Student: The target is regulatory protein RecX from Oceanospirillaceae: MKKQKLDPLDRAALMRVAVDLLSRREYSRQELWRKLSPRAADTADVESVLIDLSERHWQSDERFSESFLRSRVARGHGPVRVRQALREKGIKDELVKQSLDACDQDWYQLASDVAAKKLASLKGEPQDIRAKLYRFLAYRGFSSDQIQTVIERVSIEDTCD

The starting nanobody, numbered sequentially along its chain, is: EVQLVESGGGLVQPGGSLRLSCAASGFTYTHSEDSWVRQAPGKGLEWVSYILDSSGSTNYADSVKGRFTISRDNSKNTLYLQMNSLRAEDTASYYCARYVATRLSPFVWGQGTLVTVSS

Modelled complex:
Amino acid sequence: MKKQKLDPLDRAALMRVAVDLLSRREYSRQELWRKLSPRAADTADVESVLIDLSERHWQSDERFSESFLRSRVARGHGPVRVRQALREKGIKDELVKQSLDACDQDWYQLASDVAAKKLASLKGEPQDIRAKLYRFLAYRGFSSDQIQTVIERVSIEDTCD
Amino acid sequence: EVQLVESGGGLVQPGGSLRLSCAASGFTYTHSEDSWVRQAPGKGLEWVSYILDSSGSTNYADSVKGRFTISRDNSKNTLYLQMNSLRAEDTASYYCARYVATRLSPFVWGQGTLVTVSS
Repeated sequence: MKKQKLDPLDRAALMRVAVDLLSRREYSRQELWRKLSPRAADTADVESVLIDLSERHWQSDERFSESFLRSRVARGHGPVRVRQALREKGIKDELVKQSLDACDQDWYQLASDVAAKKLASLKGEPQDIRAKLYRFLAYRGFSSDQIQTVIERVSIEDTCD
Repeated sequence: EVQLVESGGGLVQPGGSLRLSCAASGFTYTHSEDSWVRQAPGKGLEWVSYILDSSGSTNYADSVKGRFTISRDNSKNTLYLQMNSLRAEDTASYYCARYVATRLSPFVWGQGTLVTVSS
């Protein structure tokens, strides 16, 4: 239910807002739904706009997923976190899997790179450092296998001092 | 009621120029915001430029700033986009749009005109 103090948007205004958003970056269908629905006079108009945008290929969950995944990889996020974030954006499980499979990302190498950067800032006893690094990589969304592989290599080679 | 028709697209070599036109027909509205938006093949939508009827204020996407100029001829009810120093990445379907800031006025789009920048 829209607040009475806000001027609700008709279909044309909803389309204008949606096109403005899409002209600046990719959006998922669910992202646009969440942004438009609170402002709509009639949420049926939001559905109509989203169908129209998809039919015109101005909105695409596939393009959004590819763009979003690349952005999160660049921030050093692992596949567990990326999968959860895509689902939160309304991307269906089949497309989430397709996007992760298609990205050709070496997740073990990314985990190693992220760990190396974080390790430079960690202090303490070797076991404390390993525990902190594990928690950090888990927070970044790497899998247990990826984290264990990285931790084992770091533990063998890292602490001469 | 209001229709927008784009024209002026075509094939041009890198470094070349084109002028796009967007002729509006039907009832003439005041206080409109007129825009150019483009979509490259297989890509999403990209805002290019707008012009406000009320102030004549213009704005441009960083990707085209300095190369493209939006203008409007109110006597002909026609929007223009002058495109200079064209690059391959400017290849796209270009759409004009008109928005009138009232609850009852429609948001109107043209059908698009294709610009191909290729040697």

Tutor: Every structure and binding effect we discuss is predicted, and nothing is measured.

Student: Is Leu104Pro likely to make the binder stickier toward the target?

Tutor: No, likely less sticky, so the starting design remains the running best. Leu104, in the binder's CDR3 loop, only grazes target Asp10, and the proline variant has no reliable placement on the target. Proline restricts the backbone, which may matter in this loop, but so faint a contact doesn't explain the loss.

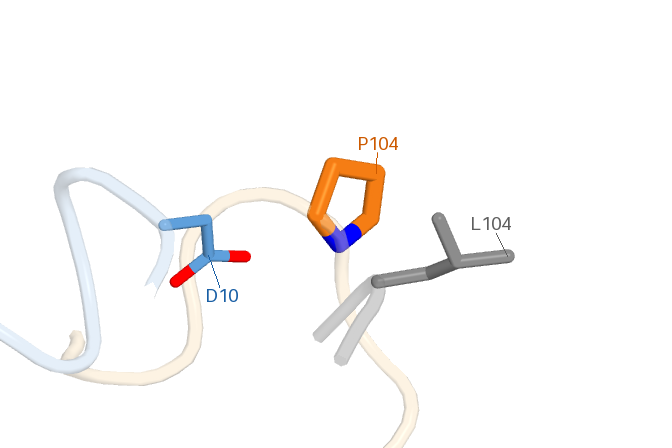
Leu104Pro is overlaid on the earlier pose near target Asp10, with the old side chain gray, the new one orange and target residues blue. These views use one predicted model apiece and draw its polar contacts as dashes; the text counts only contacts that most of the models share.

Student: If the running best acquires Arg103Tyr + Phe107Ile, which way does binding move?

Tutor: Downward, the prediction says. In CDR3, Arg103 brushes target Asp10, while Phe107 rests against Ala12, Met15 and Arg16 on a target helix. The variant's position is uncertain. Losing the ring's packing is a plausible cause, but this step cannot separate the two mutations.

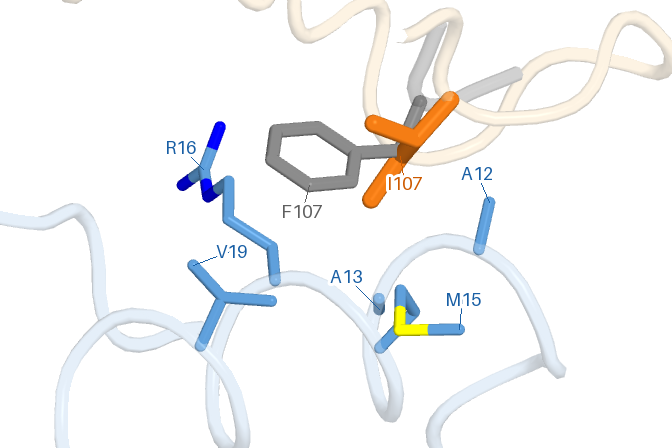
Phe107Ile is shown with target Ala12, Ala13, Met15, Arg16 and Val19.

Student: What verdict would you give Tyr99Arg + Ser105Gln?

Tutor: Unfavourable; predicted binding goes down. Tyr99 in CDR3 lies against target Ala13 and Arg16, whereas the binder's Ser105 just reaches target Ala12. The new contacts can't be read with confidence, though Tyr99 has more packing to lose.

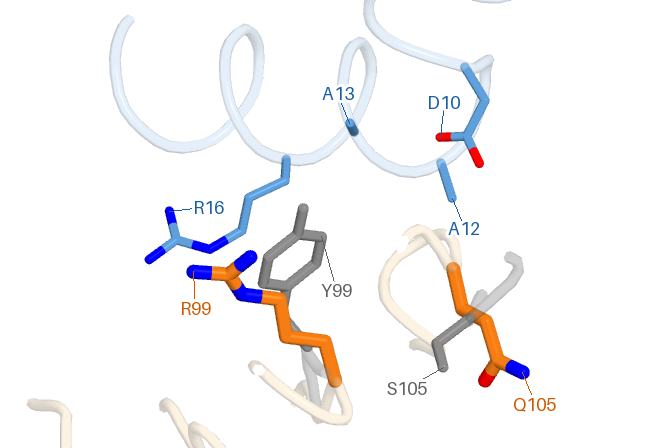
Tyr99Arg + Ser105Gln is overlaid on the earlier pose beside target Asp10, Ala12, Ala13 and Arg16.

Student: Is binding preserved, improved or reduced following Tyr99Arg alone?

Tutor: Reduced in the prediction, again with no dependable pose, so this mutation hurts without Ser105Gln. It replaces an aromatic ring lying against target Ala13 and Arg16 with a positive side chain, which Arg16 probably repels.

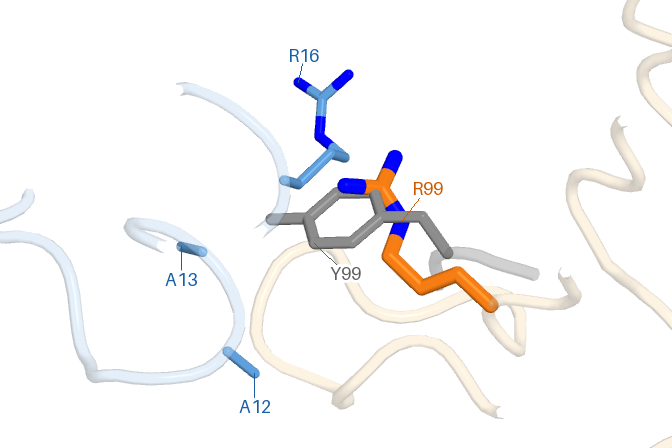
Tyr99Arg is shown with target Ala12, Ala13 and Arg16.

Student: True or false: Val100Gly strengthens binding.

Tutor: True, predicted binding improves, and this becomes the running best. Val100 in CDR3 has no lasting contact with the target. Glycine lightly touches target Arg16, and the binder's Phe107 gains packing against target Val19. With no side chain and a freer backbone, glycine may let the loop settle better against the helix.

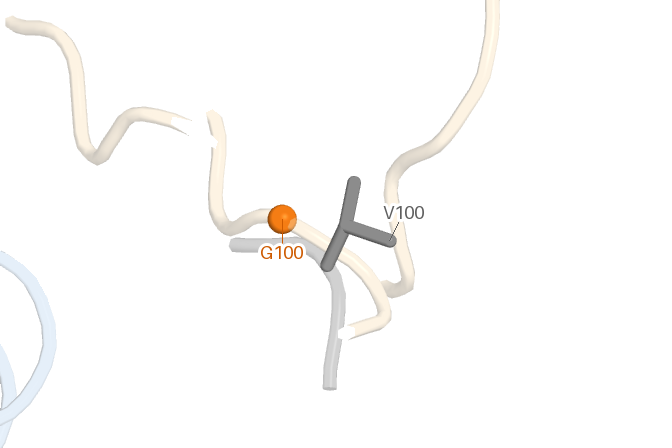
Val100Gly is shown with no target residue near enough to draw.

Student: With Gly100 carried forward, is Phe107Leu likely to make the binder stickier?

Tutor: No, it is predicted to be less sticky. Phe107 now sits against target Met15, Arg16 and Val19, and the leucine variant can't be placed reliably. Leucine is also hydrophobic, so that property alone seems insufficient to replace the flat ring.

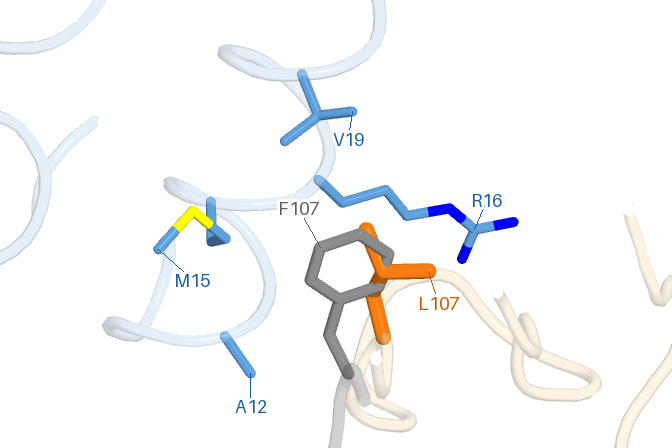
Phe107Leu is shown with target Ala12, Met15, Arg16 and Val19.

Student: Suppose the running best acquires Phe107Thr instead. Where does binding go?

Tutor: Sharply downward, by prediction, and no convincing pose emerges. Small, neutral threonine probably gives up the ring's packing against target Met15, Arg16 and Val19 without offering a strong interaction in return.

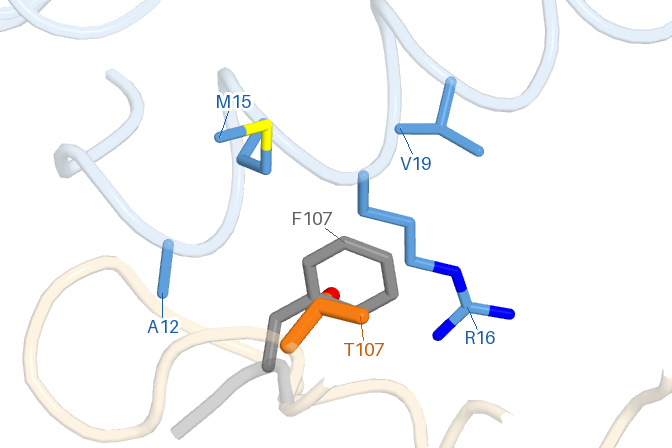
Phe107Thr is overlaid on the earlier pose beside target Ala12, Met15, Arg16 and Val19.

Student: What is your verdict on Leu104Ile?

Tutor: Neutral; predicted binding is about flat, and the running best keeps leucine. Both side chains only skim target Asp10, so moving a branch point presumably changes little that the target meets.

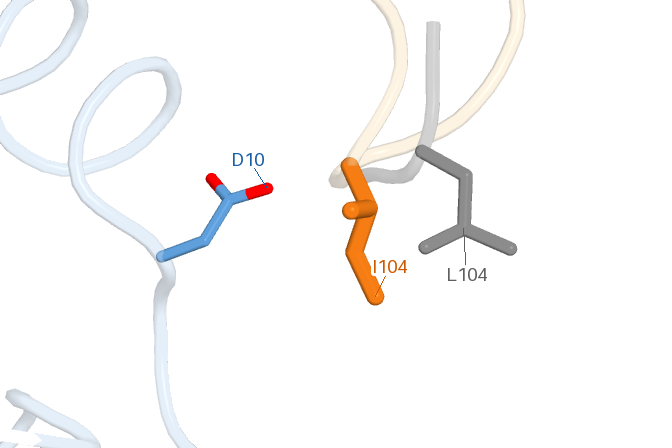
Leu104Ile is shown near target Asp10, with the old binder overlaid on the new pose.

Student: Does Arg103His leave binding preserved, improved or reduced?

Tutor: Roughly preserved, as modelled, and the mutation isn't kept. Arginine brushes target Asp7, Pro8 and Leu9, while histidine brushes target Asp10 and Ala13. One set of glancing contacts replaces another, suggesting that arginine's length and charge contribute little here.

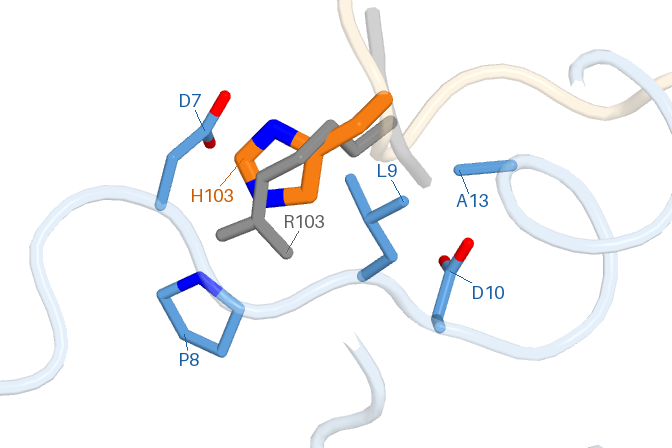
Arg103His is shown with target Asp7, Pro8, Leu9, Asp10 and Ala13.

Student: True or false: Glu33Trp strengthens binding.

Tutor: False; predicted binding gets much weaker. Glu33, in CDR1, forms a salt bridge with target Arg16 in the starting design, though it only grazes that residue in the running best. The tryptophan variant has no trustworthy pose. Lost charge attraction, added bulk or both could be responsible.

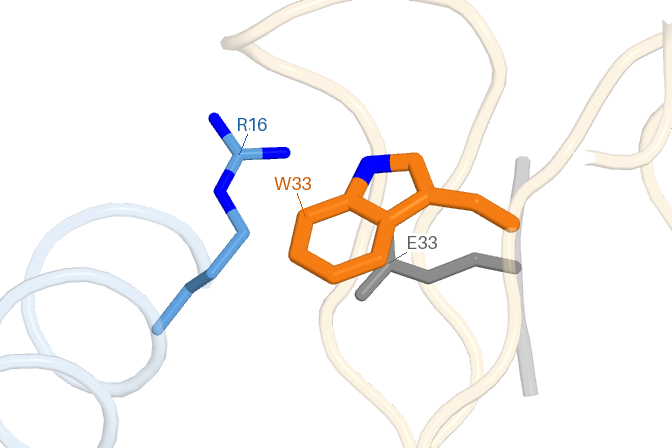
Glu33Trp is shown with target Arg16.

Student: Is Phe107Met likely to make the binder stickier?

Tutor: No, expect it to be less sticky. Methionine keeps the packing against target Arg16 and Val19 but loses that against Met15. A slim, flexible chain apparently covers this stretch of helix less well than the ring does.

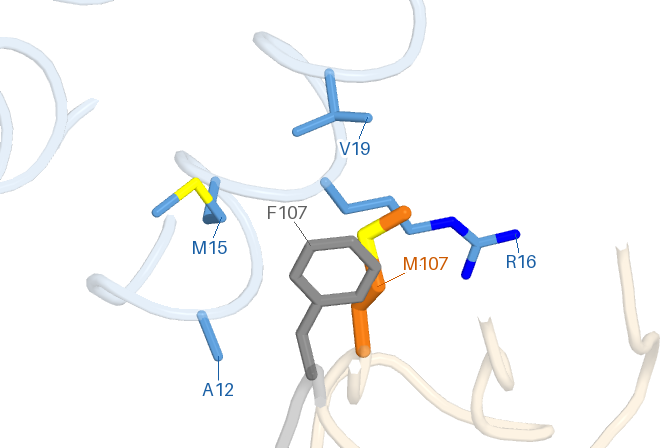
Phe107Met is shown with target Ala12, Met15, Arg16 and Val19.

Student: If the running best takes on Glu33Asp + Phe107Leu, which way does binding move?

Tutor: Downward, according to the prediction. Glu33's light touch on target Arg16 and Phe107's packing along the helix give way to an uncertain pose. Aspartate keeps the charge with a shorter reach, but Phe107Leu is already unfavourable alone, so we can't tell what the shortening does.

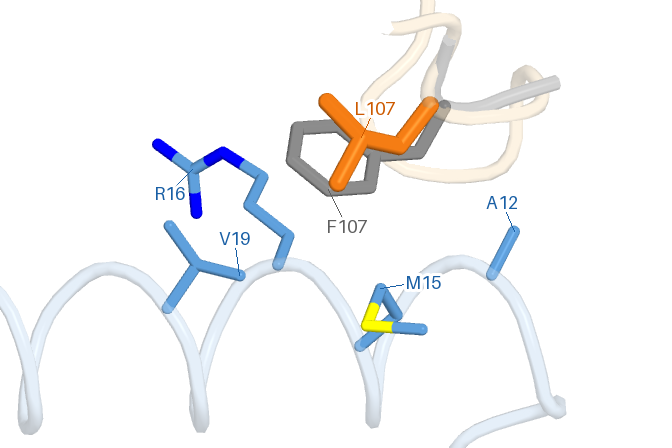
Phe107Leu from this pair is shown with target Ala12, Met15, Arg16 and Val19.

Student: What verdict would you give Tyr29Phe + Phe107Asp?

Tutor: Favourable; predicted binding goes up, and both join Gly100 in the running best. Binder position 29, in CDR1, makes no stable target contact with either ring. Position 107 trades packing against target Met15, Arg16 and Val19 for a salt bridge with Arg16. That charge pairing may repay the loss of the ring, although a contribution from Tyr29Phe can't be excluded.

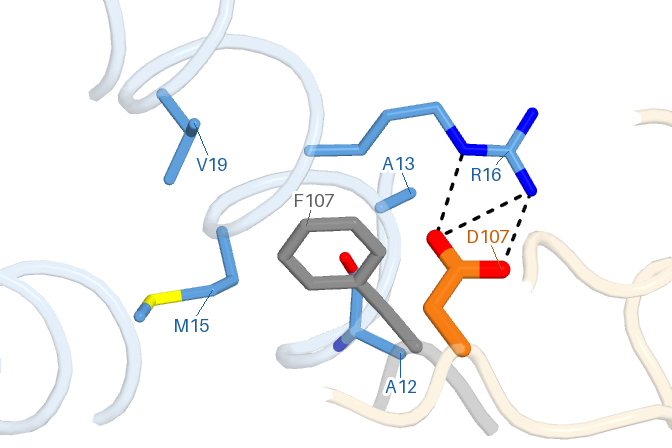
Phe107Asp is shown with target Ala12, Ala13, Met15, Arg16 and Val19.

Student: On this new background, is binding preserved, improved or reduced by Tyr99Arg?

Tutor: Reduced, the prediction says. Like tyrosine, the arginine lies against target Arg16, but it brings two positive charges close together. The binder also loses a hydrogen bond that Gly100's backbone makes to Arg16 in the running best. This supports repulsion as a reason for the earlier Tyr99Arg losses too.

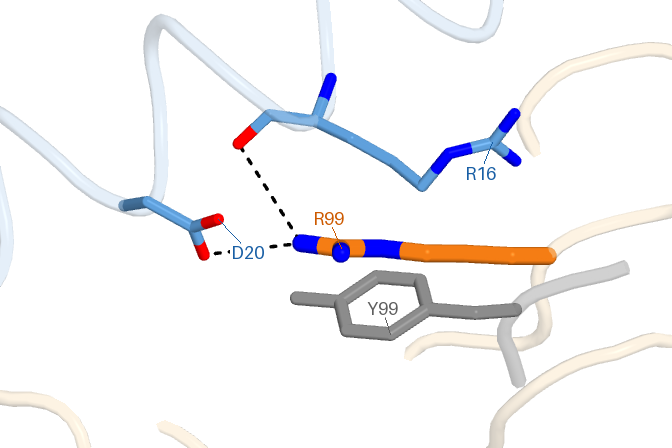
Tyr99Arg is shown with target Arg16 and Asp20.

Student: True or false: Asp107Met strengthens binding.

Tutor: False; modelled binding gets weaker. Methionine settles against target Met15 and Arg16 but cannot form the salt bridge. Since the binder's Phe29 stays put, this step isolates a preference for aspartate over methionine, probably because of its charge.

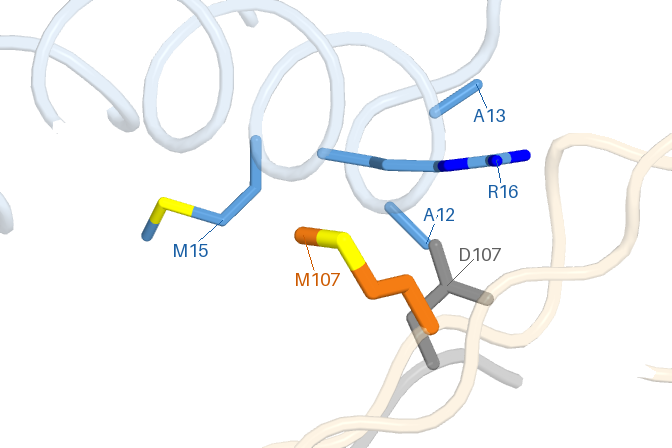
Asp107Met is shown with target Ala12, Ala13, Met15 and Arg16.

Student: Is Ser32Ile likely to make the binder stickier?

Tutor: No, it is computed to be less sticky. Ser32 in CDR1 just reaches target Arg16, while isoleucine makes no consistent contact. Elsewhere, the binder's Asp107 loses its salt bridge to Arg16 and gains packing against target Met15. The bulkier side chain may act indirectly, by shifting the neighbouring loop.

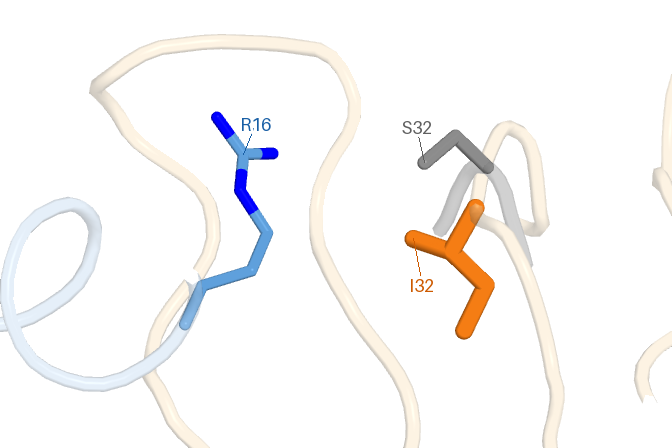
Ser32Ile is shown with target Arg16.

Student: Suppose the present running best acquires Leu104Pro. Which way does binding move?

Tutor: Upward, by prediction, making it the new running best. Leu104 has no persistent contact here, and proline only grazes target Asp10. The larger changes lie elsewhere: binder Asp107 switches its salt bridge from target Arg16 to Arg11, binder Trp109 gains packing against target Met15, and Gly100 loses its backbone hydrogen bond to target Arg16. Proline may be reshaping the loop. The same mutation is unfavourable in the starting design, so its value seems to depend on the mutations acquired since.

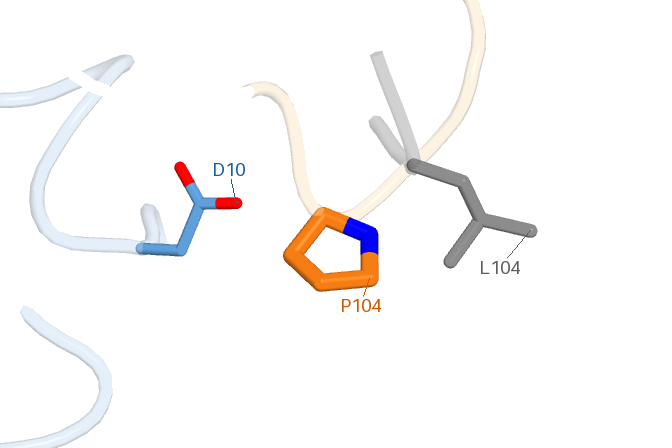
Leu104Pro is shown with target Asp10.

Student: Which design comes out best overall?

Tutor: The one carrying Tyr29Phe + Val100Gly + Leu104Pro + Phe107Asp: EVQLVESGGGLVQPGGSLRLSCAASGFTFTHSEDSWVRQAPGKGLEWVSYILDSSGSTNYADSVKGRFTISRDNSKNTLYLQMNSLRAEDTASYYCARYGATRPSPDVWGQGTLVTVSS

It is predicted to bind far better than the starting design, with moderate confidence in the modelled interface.

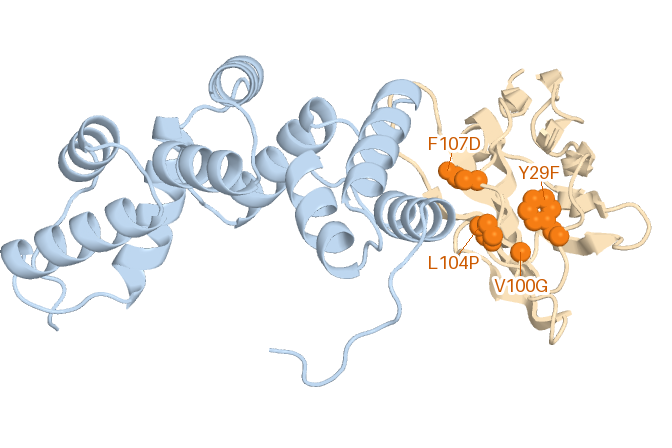
The whole final complex shows the target in pale blue and the binder in pale orange, with side chains that differ from the start as orange spheres.

Student: So what does this target want from a binder?

Tutor: The predictions favour acidic side chains facing the arginines of its helix, with binder Glu33 pairing with target Arg16 and binder Asp107 with target Arg11. Alongside them, they favour keeping aromatic Tyr99 against target Ala12, Ala13 and Arg16. In CDR3, glycine at 100 and, in this background, proline at 104 seem to help through loop shape.

The binder's framework supplies the rest, though no step tests it. Leu45, Tyr95 and Trp109 gather around target Trp58, with Trp109 also covering target Met15 and Val19. Binder Gln39 hydrogen-bonds to the backbone of target His57, and binder Trp47 pairs backbone to backbone with target Ser23.

The predictions disfavour arginine at binder position 99, tryptophan at 33, isoleucine at 32, and leucine, methionine or threonine at 107. They suggest giving up a well-packed ring only for a compensating interaction such as a salt bridge, and judging a proline within the particular loop that will carry it.